A nanobody against the terminase small subunit

The surface that this nanobody covered on the terminase small subunit was mostly helical, with a few loop residues, and it mixed leucines and a proline with many charged side chains. Every structure here was a computer prediction, and every effect came from comparing predicted interfaces, with nothing measured.

Target sequence: MSLYSQFATDKEAEVEGVWVEYGANEDKSVPAFKISRMSKANKKYTKALERATRPHRRAIELETMNNDLAERLFMEVFVDTVLLDWKNIKQRDGVELEFSKKNALKLFEDLPELYDDLQEKAKKASLFREETLEEEAGN

Starting nanobody, numbered sequentially along the chain and not by an antibody scheme: QLQLVESGGGLVQAGGSLRLSCTASGSTYLMGWFRQGPGKEREFVAVIFVDDGKAYYVDSVKGRFTISRDNAKNTLYLQMNSLKSEDTAVYYCAASDGPGGPIPDYWGKGTRVTVSS

Backbone model:
Amino acid sequence: MSLYSQFATDKEAEVEGVWVEYGANEDKSVPAFKISRMSKANKKYTKALERATRPHRRAIELETMNNDLAERLFMEVFVDTVLLDWKNIKQRDGVELEFSKKNALKLFEDLPELYDDLQEKAKKASLFREETLEEEAGN
Amino acid sequence: QLQLVESGGGLVQAGGSLRLSCTASGSTYLMGWFRQGPGKEREFVAVIFVDDGKAYYVDSVKGRFTISRDNAKNTLYLQMNSLKSEDTAVYYCAASDGPGGPIPDYWGKGTRVTVSS
């Protein structure tokens, strides 16, 4: 096993995203989110993050930034750049929840541990590793 | 091009009130106010997200300033009460359009607020 097979990532997957699945719904459909890589190499993410923090640079340096606003801005950046799509996401009443920025922000407000899990997965190189994706992908 | 036009600045005594206005020429996702005091860097004051109406404030103005928006007029307001000398600044309206997301990309020319003792 080479260092490349252990550590190399699929650059296209880091930008185009990979599907992350969760436990099946009652109707056996599988809820899934499509996420890109949340890293310094993702220019869409890094540019959005830099733009979001620029107006608040002084407050960040002094550690006086409003925490609720900071959380909102980071979630906005995640939804705008890292989260690419979803499927089979149901509301409490079983009705399909359409993929949109408004719906994503509300979903993550309602289910903050889901949001945390998606962020952690988006940071991990292993999710985007060439070897893992080739084993799972049919292309 | 989204254009922002502020008005309502002026000279006011400490403890007094002013209402700033900012009219946007097109669709906005968020609108807000920043200020730059003498010899200081520009700082955040307040922002409102158009979609859900949620507003956020810097701690130093909470309870004294209220940000609001008139959707029909596409106009942002900042009601400033109990003004203090440290509120003296040029106040800038800022906004993002729908495609621009949560980050202000457009800025007005500013309106001056002077609070005298």
């Amino acid at each position: 096993m080479s260092l490349y097979s252990q550590f190399a990532t699929d650059k296209e997957a880091e930008v185009e995203g990979v599907w992350v699945e969760y436990g099946a719904n009652e109707d056996k459909s599988v809820p899934a989110f499509k996420i890109s890589r949340m890293s310094k190499a993702n220019k869409k993410y890094t540019k959005a993050l830099e733009r979001a923090t620029r107006p608040h640079r002084r407050a960040i340096e002094l550690e006086t930034m409003n925490n609720d606003l900071a959380e909102r801005l980071f979630m906005e950046v995640f939804v705008d750049t890292v989260l690419l799509d979803w499927k089979n996401i149901k509301q409490r009443d079983g009705v399909e929840l359409e993929f949109s920025k408004k719906n994503a922000l509300k979903l993550f407000e309602d289910l903050p541990e889901l949001y945390d899990d998606l962020q952690e997965k988006a940071k991990k190189a292993s999710l985007f590793r060439e070897e893992t994706l080739e084993e799972e992908a049919g292309n | 091009q989204l254009q922002l036009v502020e008005s309502g600045g002026g000279l006011v005594q400490a403890g007094g009130s002013l209402r700033l206005s900012c009219t946007a020429s097109g669709s906005t996702y968020l609108m807000g106010w920043f200020r730059q005091g003498p010899g200081k860097e520009r700082e955040f004051v307040a922002v409102i997200f158009v979609d859900d109406g949620k507003a956020y404030y810097v701690d130093s103005v909470k309870g004294r300033f209220t940000i609001s928006r008139d959707n029909a007029k596409n106009t942002l307001y900042l009601q400033m009460n109990s003004l203090k000398s440290e509120d003296t600044a040029v106040y800038y309206c800022a906004a993002s359009d729908g495609p621009g997301g949560p980050i202000p990309d457009y800025w007005g020319k500013g309106t001056r607020v002077t609070v005298s003792s």

At the start, the binder's Phe44, Val47 and Tyr56 gathered around target Leu69, while its Phe34 and Pro104 lay against target Pro55. Salt bridges joined binder Asp52, Lys54 and Asp105 to target Arg72, Glu109 and Arg51, respectively. Each variant was made from, and compared with, the best design so far, called the reference.

1. The first variant changed binder isoleucine 103 to proline, where the isoleucine had rested against target Arg51 and Ala52. The edit was expected to hurt, and the starting design remained the reference. The variant could not be placed reliably on the target. Proline restricts the backbone and lacks an amide hydrogen, so it may have distorted this binder loop.

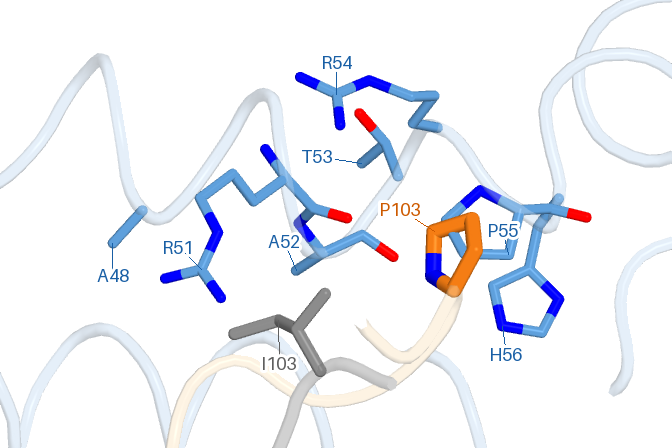
Isoleucine 103 to proline, laid onto the reference pose, with the old side chain gray, the new one orange and target residues, including Arg51 and Ala52, blue. Dashes in these pictures mark polar contacts in a single prediction; the text follows the consensus of the predictions, so the two can differ.

2. In the same loop came glycine 100 to glutamate, at a position that had only grazed target Arg51. This was predicted to be advantageous, and the variant became the reference. The glutamate merely brushed target Asp80, but the backbone of binder Gly101 gained a hydrogen bond to that residue, and binder Pro102 replaced Ile103 against target Ala52. The benefit may therefore have come from the loop settling differently.

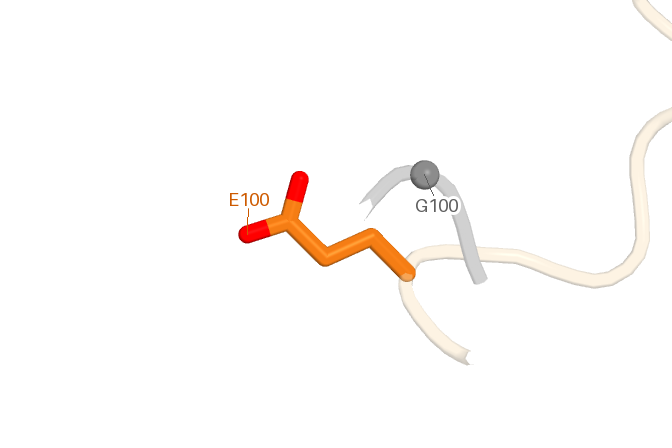
Glycine 100 to glutamate, with no target residue close enough to be drawn.

3. The next edit took binder phenylalanine 49 to tryptophan. The phenylalanine had leaned on target Arg72. The change was expected to help and was carried forward. Tryptophan kept that contact, reached target Leu69, Leu73 and Glu76, and formed a hydrogen bond to Glu76. Its larger ring probably suited this helix because it could cover the leucines while offering an NH group to the acid.

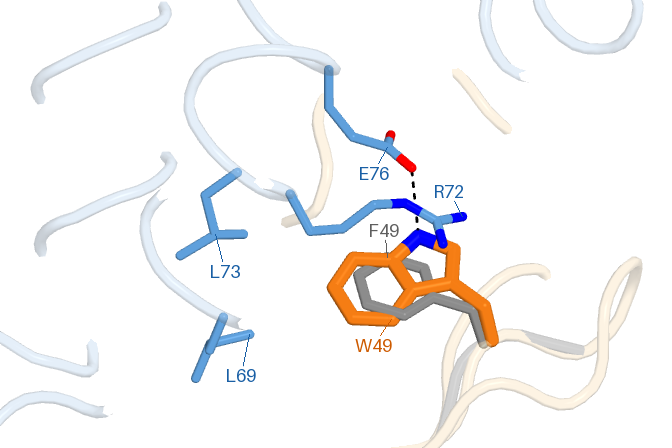
Phenylalanine 49 to tryptophan, beside target Leu69, Arg72, Leu73 and Glu76.

4. Changing binder tyrosine 56 to leucine replaced a ring that had lain across target Asp68, Leu69 and Arg72. The edit was predicted to be severely damaging and was dropped. No dependable binding arrangement emerged. A short, branched side chain may have been a poor substitute for a broad, flat face against the helix.

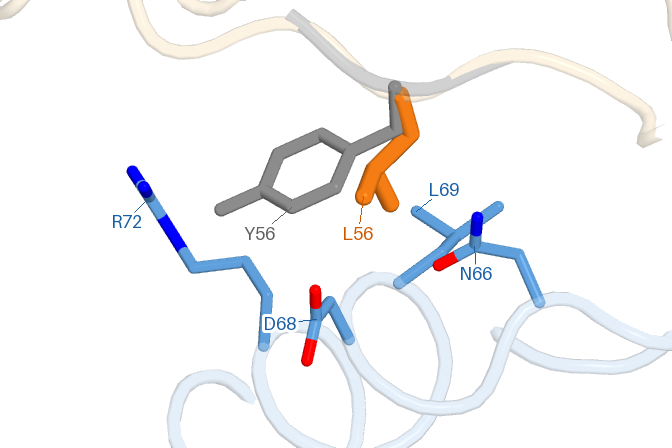
Tyrosine 56 to leucine, laid onto the reference pose near target Asp68, Leu69 and Arg72.

5. This variant turned binder lysine 54 to aspartate, where the lysine had formed a salt bridge with target Glu109. It was expected to hurt badly, so lysine stayed. The binder's position on the target became uncertain. An acid facing Glu109 could have been repelled, although the edit also altered length and shape, and charge need not have been the cause.

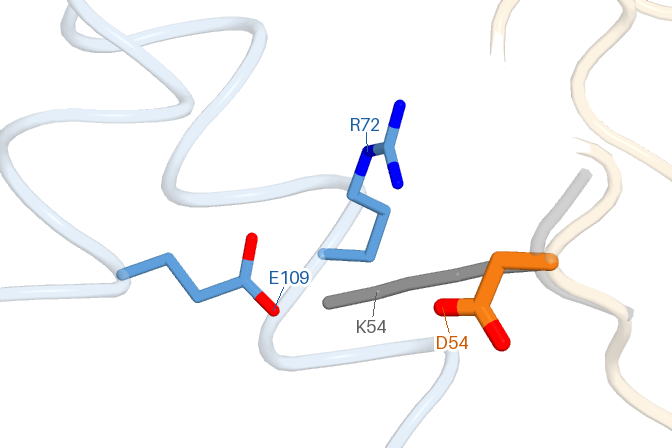
Lysine 54 to aspartate, overlaid on the reference pose with target Arg72 and Glu109.

6. Then came binder proline 104 to leucine, at a residue that had sat against target Pro55. Predicted to be advantageous, this edit joined the reference. Leucine still met Pro55, and contacts seen in the starting design returned, between binder Phe34 and target His56 and between binder Val47 and target Leu69. A nonpolar side chain on a freer backbone perhaps let the neighboring surfaces fit more closely.

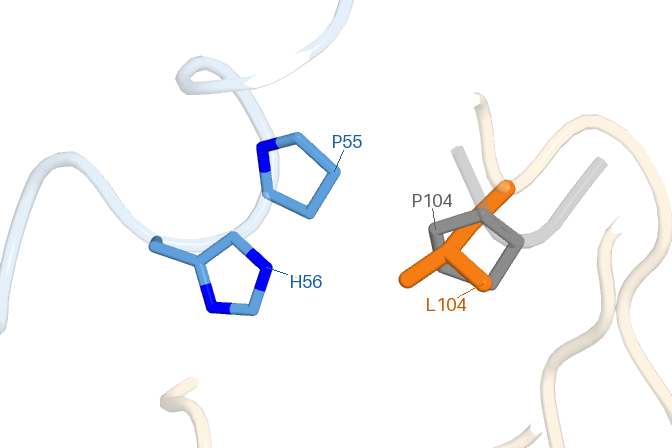
Proline 104 to leucine, next to target Pro55 and His56.

7. Another variant changed binder lysine 54 to arginine, again replacing the partner of target Glu109. This was predicted to be highly damaging, and the reference stood. With no trustworthy placement of the binder, there were no contacts to explain the result. Since arginine preserved the positive charge, the position seemed to depend on something more, possibly lysine's slender shape.

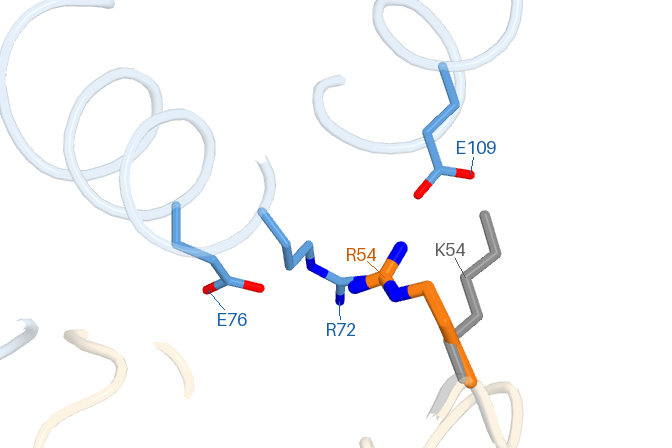
Lysine 54 to arginine, laid onto the reference pose near target Arg72, Glu76 and Glu109.

8. The edit of binder tryptophan 49 to methionine replaced the ring that had spanned target Leu69, Arg72, Leu73 and Glu76 and hydrogen-bonded to Glu76. It was expected to hurt, and tryptophan was retained. Methionine touched only Arg72, and binder Lys54 came close to that same positive residue. The lost coverage and hydrogen bond were the likely cost.

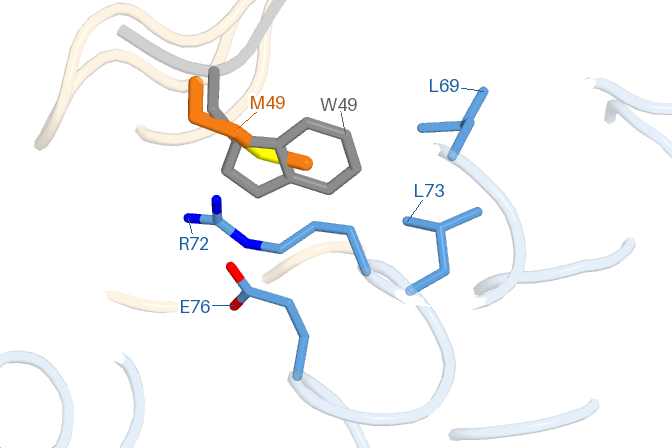
Tryptophan 49 to methionine, with target Leu69, Arg72, Leu73 and Glu76.

9. Next was binder tyrosine 29 to phenylalanine. The tyrosine had pressed against target Glu76 and made a hydrogen bond to it. The edit was predicted to be damaging and was not kept. Phenylalanine only skimmed target Glu76 and Lys101, although binder Glu41 gained contact with target Arg58 and binder Tyr56 gained a hydrogen bond to target Arg72. The hydroxyl had probably anchored the ring at Glu76.

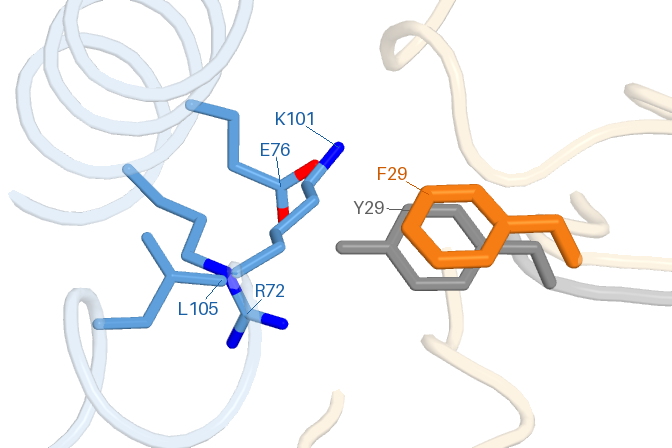
Tyrosine 29 to phenylalanine, among target Arg72, Glu76, Lys101 and Leu105.

10. This variant took binder tyrosine 56 to lysine, where the ring in the reference lay on target Asp68 and Leu69. The change was expected to hurt greatly and was discarded. The prediction settled on no reliable complex. Any attraction to Asp68 apparently could not make up for removing an aromatic surface from Leu69.

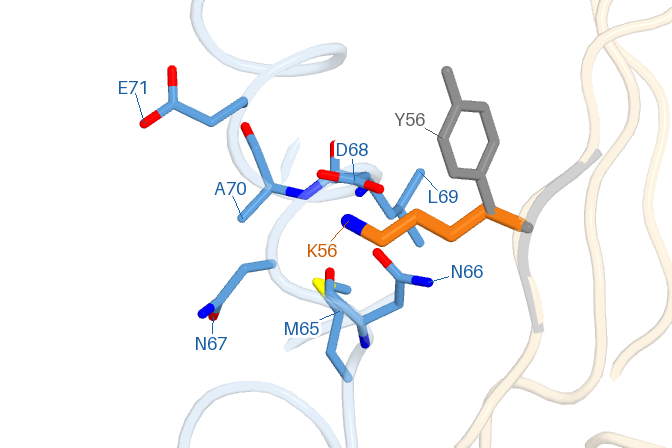
Tyrosine 56 to lysine, overlaid on the reference pose beside target Asn66, Asp68 and Leu69.

11. With binder valine 47 to tryptophan, the edit fell on a small residue in contact with target Leu69. It was predicted to be strongly damaging, so valine remained. The binder had no well-defined placement. Because its Phe44, Trp49 and Tyr56 also bordered that leucine, there was probably too little room for another large ring.

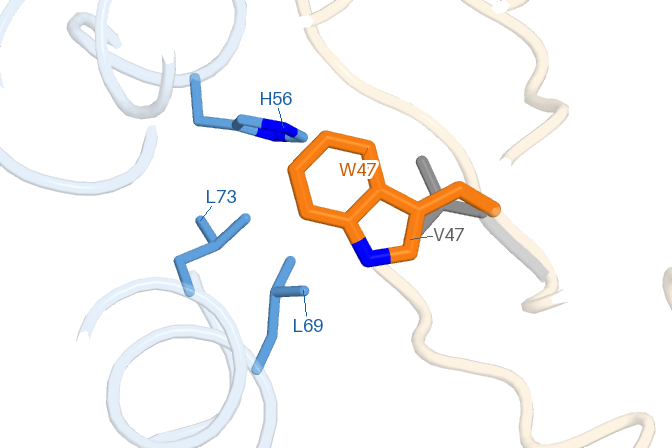
Valine 47 to tryptophan, laid onto the reference pose with target His56, Leu69 and Leu73.

12. The edit of binder threonine 28 to serine involved a residue with no consistent contact with the target. It was predicted to be tolerated, with essentially no change, and the reference kept threonine. Serine made no lasting contact either, though binder Ile103 regained target Ala52. Losing a methyl group outside the contact surface presumably mattered little.

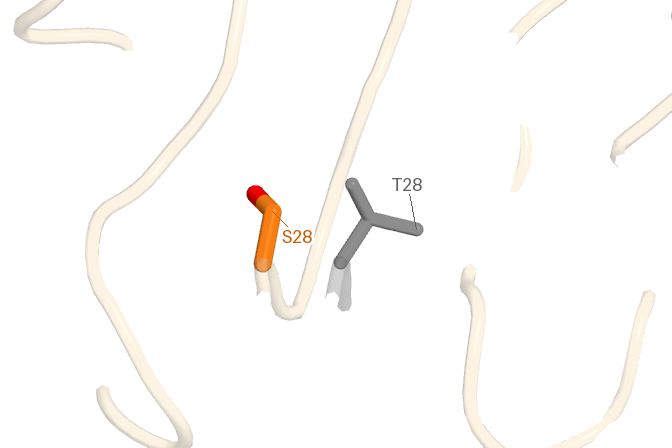
Threonine 28 to serine, with no target residue near enough to be shown.

13. Changing binder tyrosine 56 to phenylalanine removed the hydroxyl from the ring lying on target Asp68 and Leu69. This was expected to hurt, though less than leucine or lysine had, and tyrosine stayed. Phenylalanine held those contacts and added target Arg72, so the contacts did not explain the decline. Taken together, the variants here suggested that the ring mattered most and that the hydroxyl also contributed.

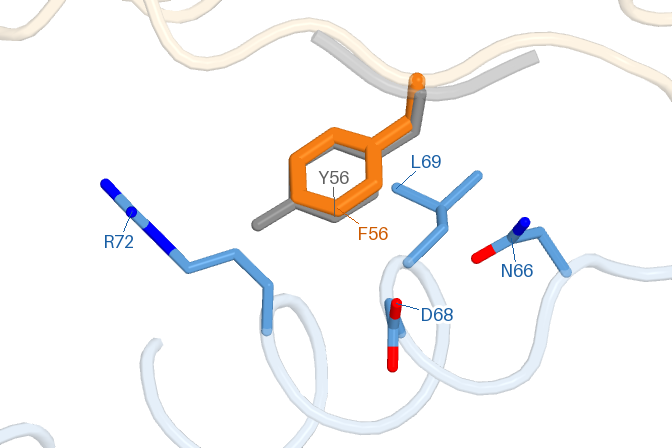
Tyrosine 56 to phenylalanine, beside target Asn66, Asp68, Leu69 and Arg72.

14. Binder aspartate 52 to glutamate lengthened the acid that had paired with target Arg72. The edit was predicted to be tolerated but brought no clear gain, leaving the reference unchanged. Glutamate preserved the salt bridge, which probably explained the tolerance. Binder Ile103 picked up target Ala52, while binder Lys54 lost its bridge to target Glu109, suggesting that this bridge alone did not account for the lysine's importance.

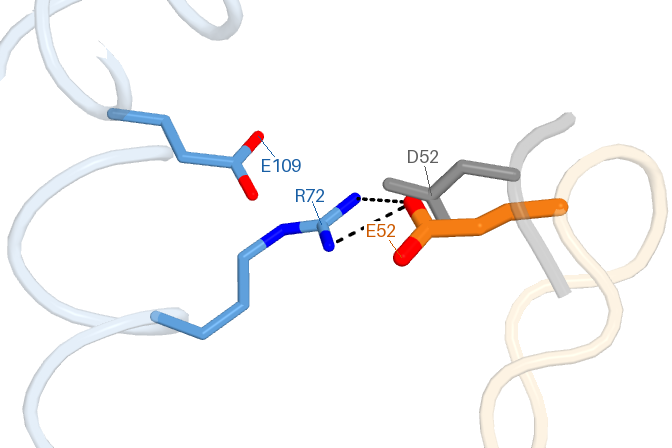
Aspartate 52 to glutamate, with target Arg72 and Glu109.

15. This variant changed binder isoleucine 103 to alanine, where the isoleucine had been resting on target Arg51. The edit was expected to help and was adopted. Alanine kept the contact, and binder Lys54 moved near the like-charged target Arg72, neither of which explained the gain. Possibly a small side chain eased the loop's fit without constraining the backbone as proline would.

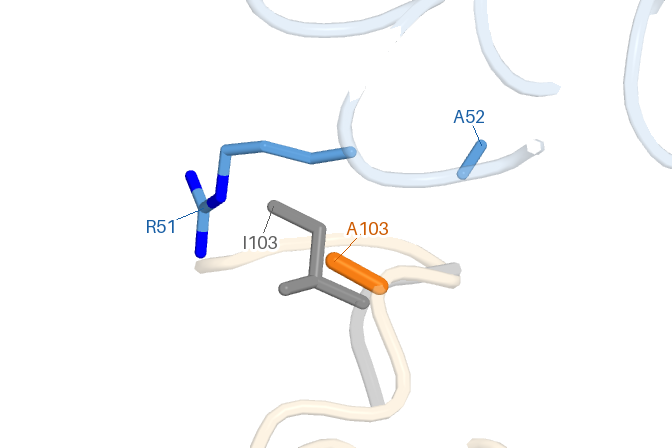
Isoleucine 103 to alanine, next to target Arg51 and Ala52.

The best design of the series combined glycine 100 to glutamate, phenylalanine 49 to tryptophan, proline 104 to leucine and isoleucine 103 to alanine. Its interface was predicted with confidence and ranked far above that of the start.

Final sequence: QLQLVESGGGLVQAGGSLRLSCTASGSTYLMGWFRQGPGKEREFVAVIWVDDGKAYYVDSVKGRFTISRDNAKNTLYLQMNSLKSEDTAVYYCAASDGPEGPALDYWGKGTRVTVSS

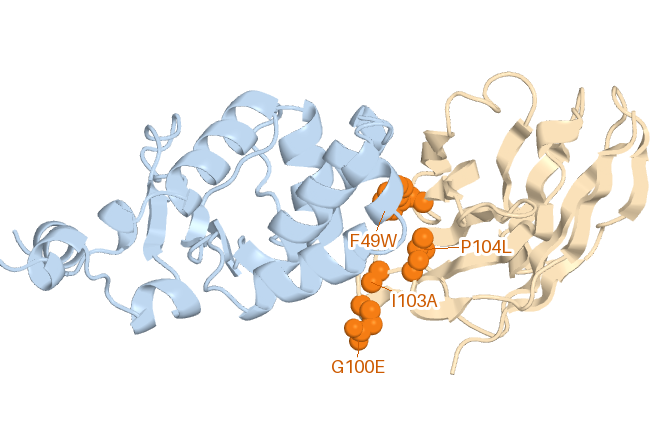
The whole final complex, with the target pale blue, the binder pale orange and the side chains that differ from the start as orange spheres.

On this target, the predictions favored aromatic binder residues bearing polar groups along the helix from Asp68 to Glu76. Binder Trp49 covered the target's leucines and, like binder Tyr29, hydrogen-bonded to target Glu76. Binder Tyr56 and a small Val47 lay against target Leu69. Beside them, the predictions accepted either acid at binder position 52, facing target Arg72, and preferred lysine at position 54.

In the binder's long loop, they favored leucine at 104 against target Pro55, alanine at 103, and glutamate at 100, which in the final model joined binder Asp105 in forming salt bridges to target Arg51. They disfavored proline at binder position 103, a bulky ring at 47, smaller side chains at 49, aspartate or arginine at 54, and removal of the hydroxyl at 29 or 56, with loss of the whole ring at 56 among the most damaging changes predicted.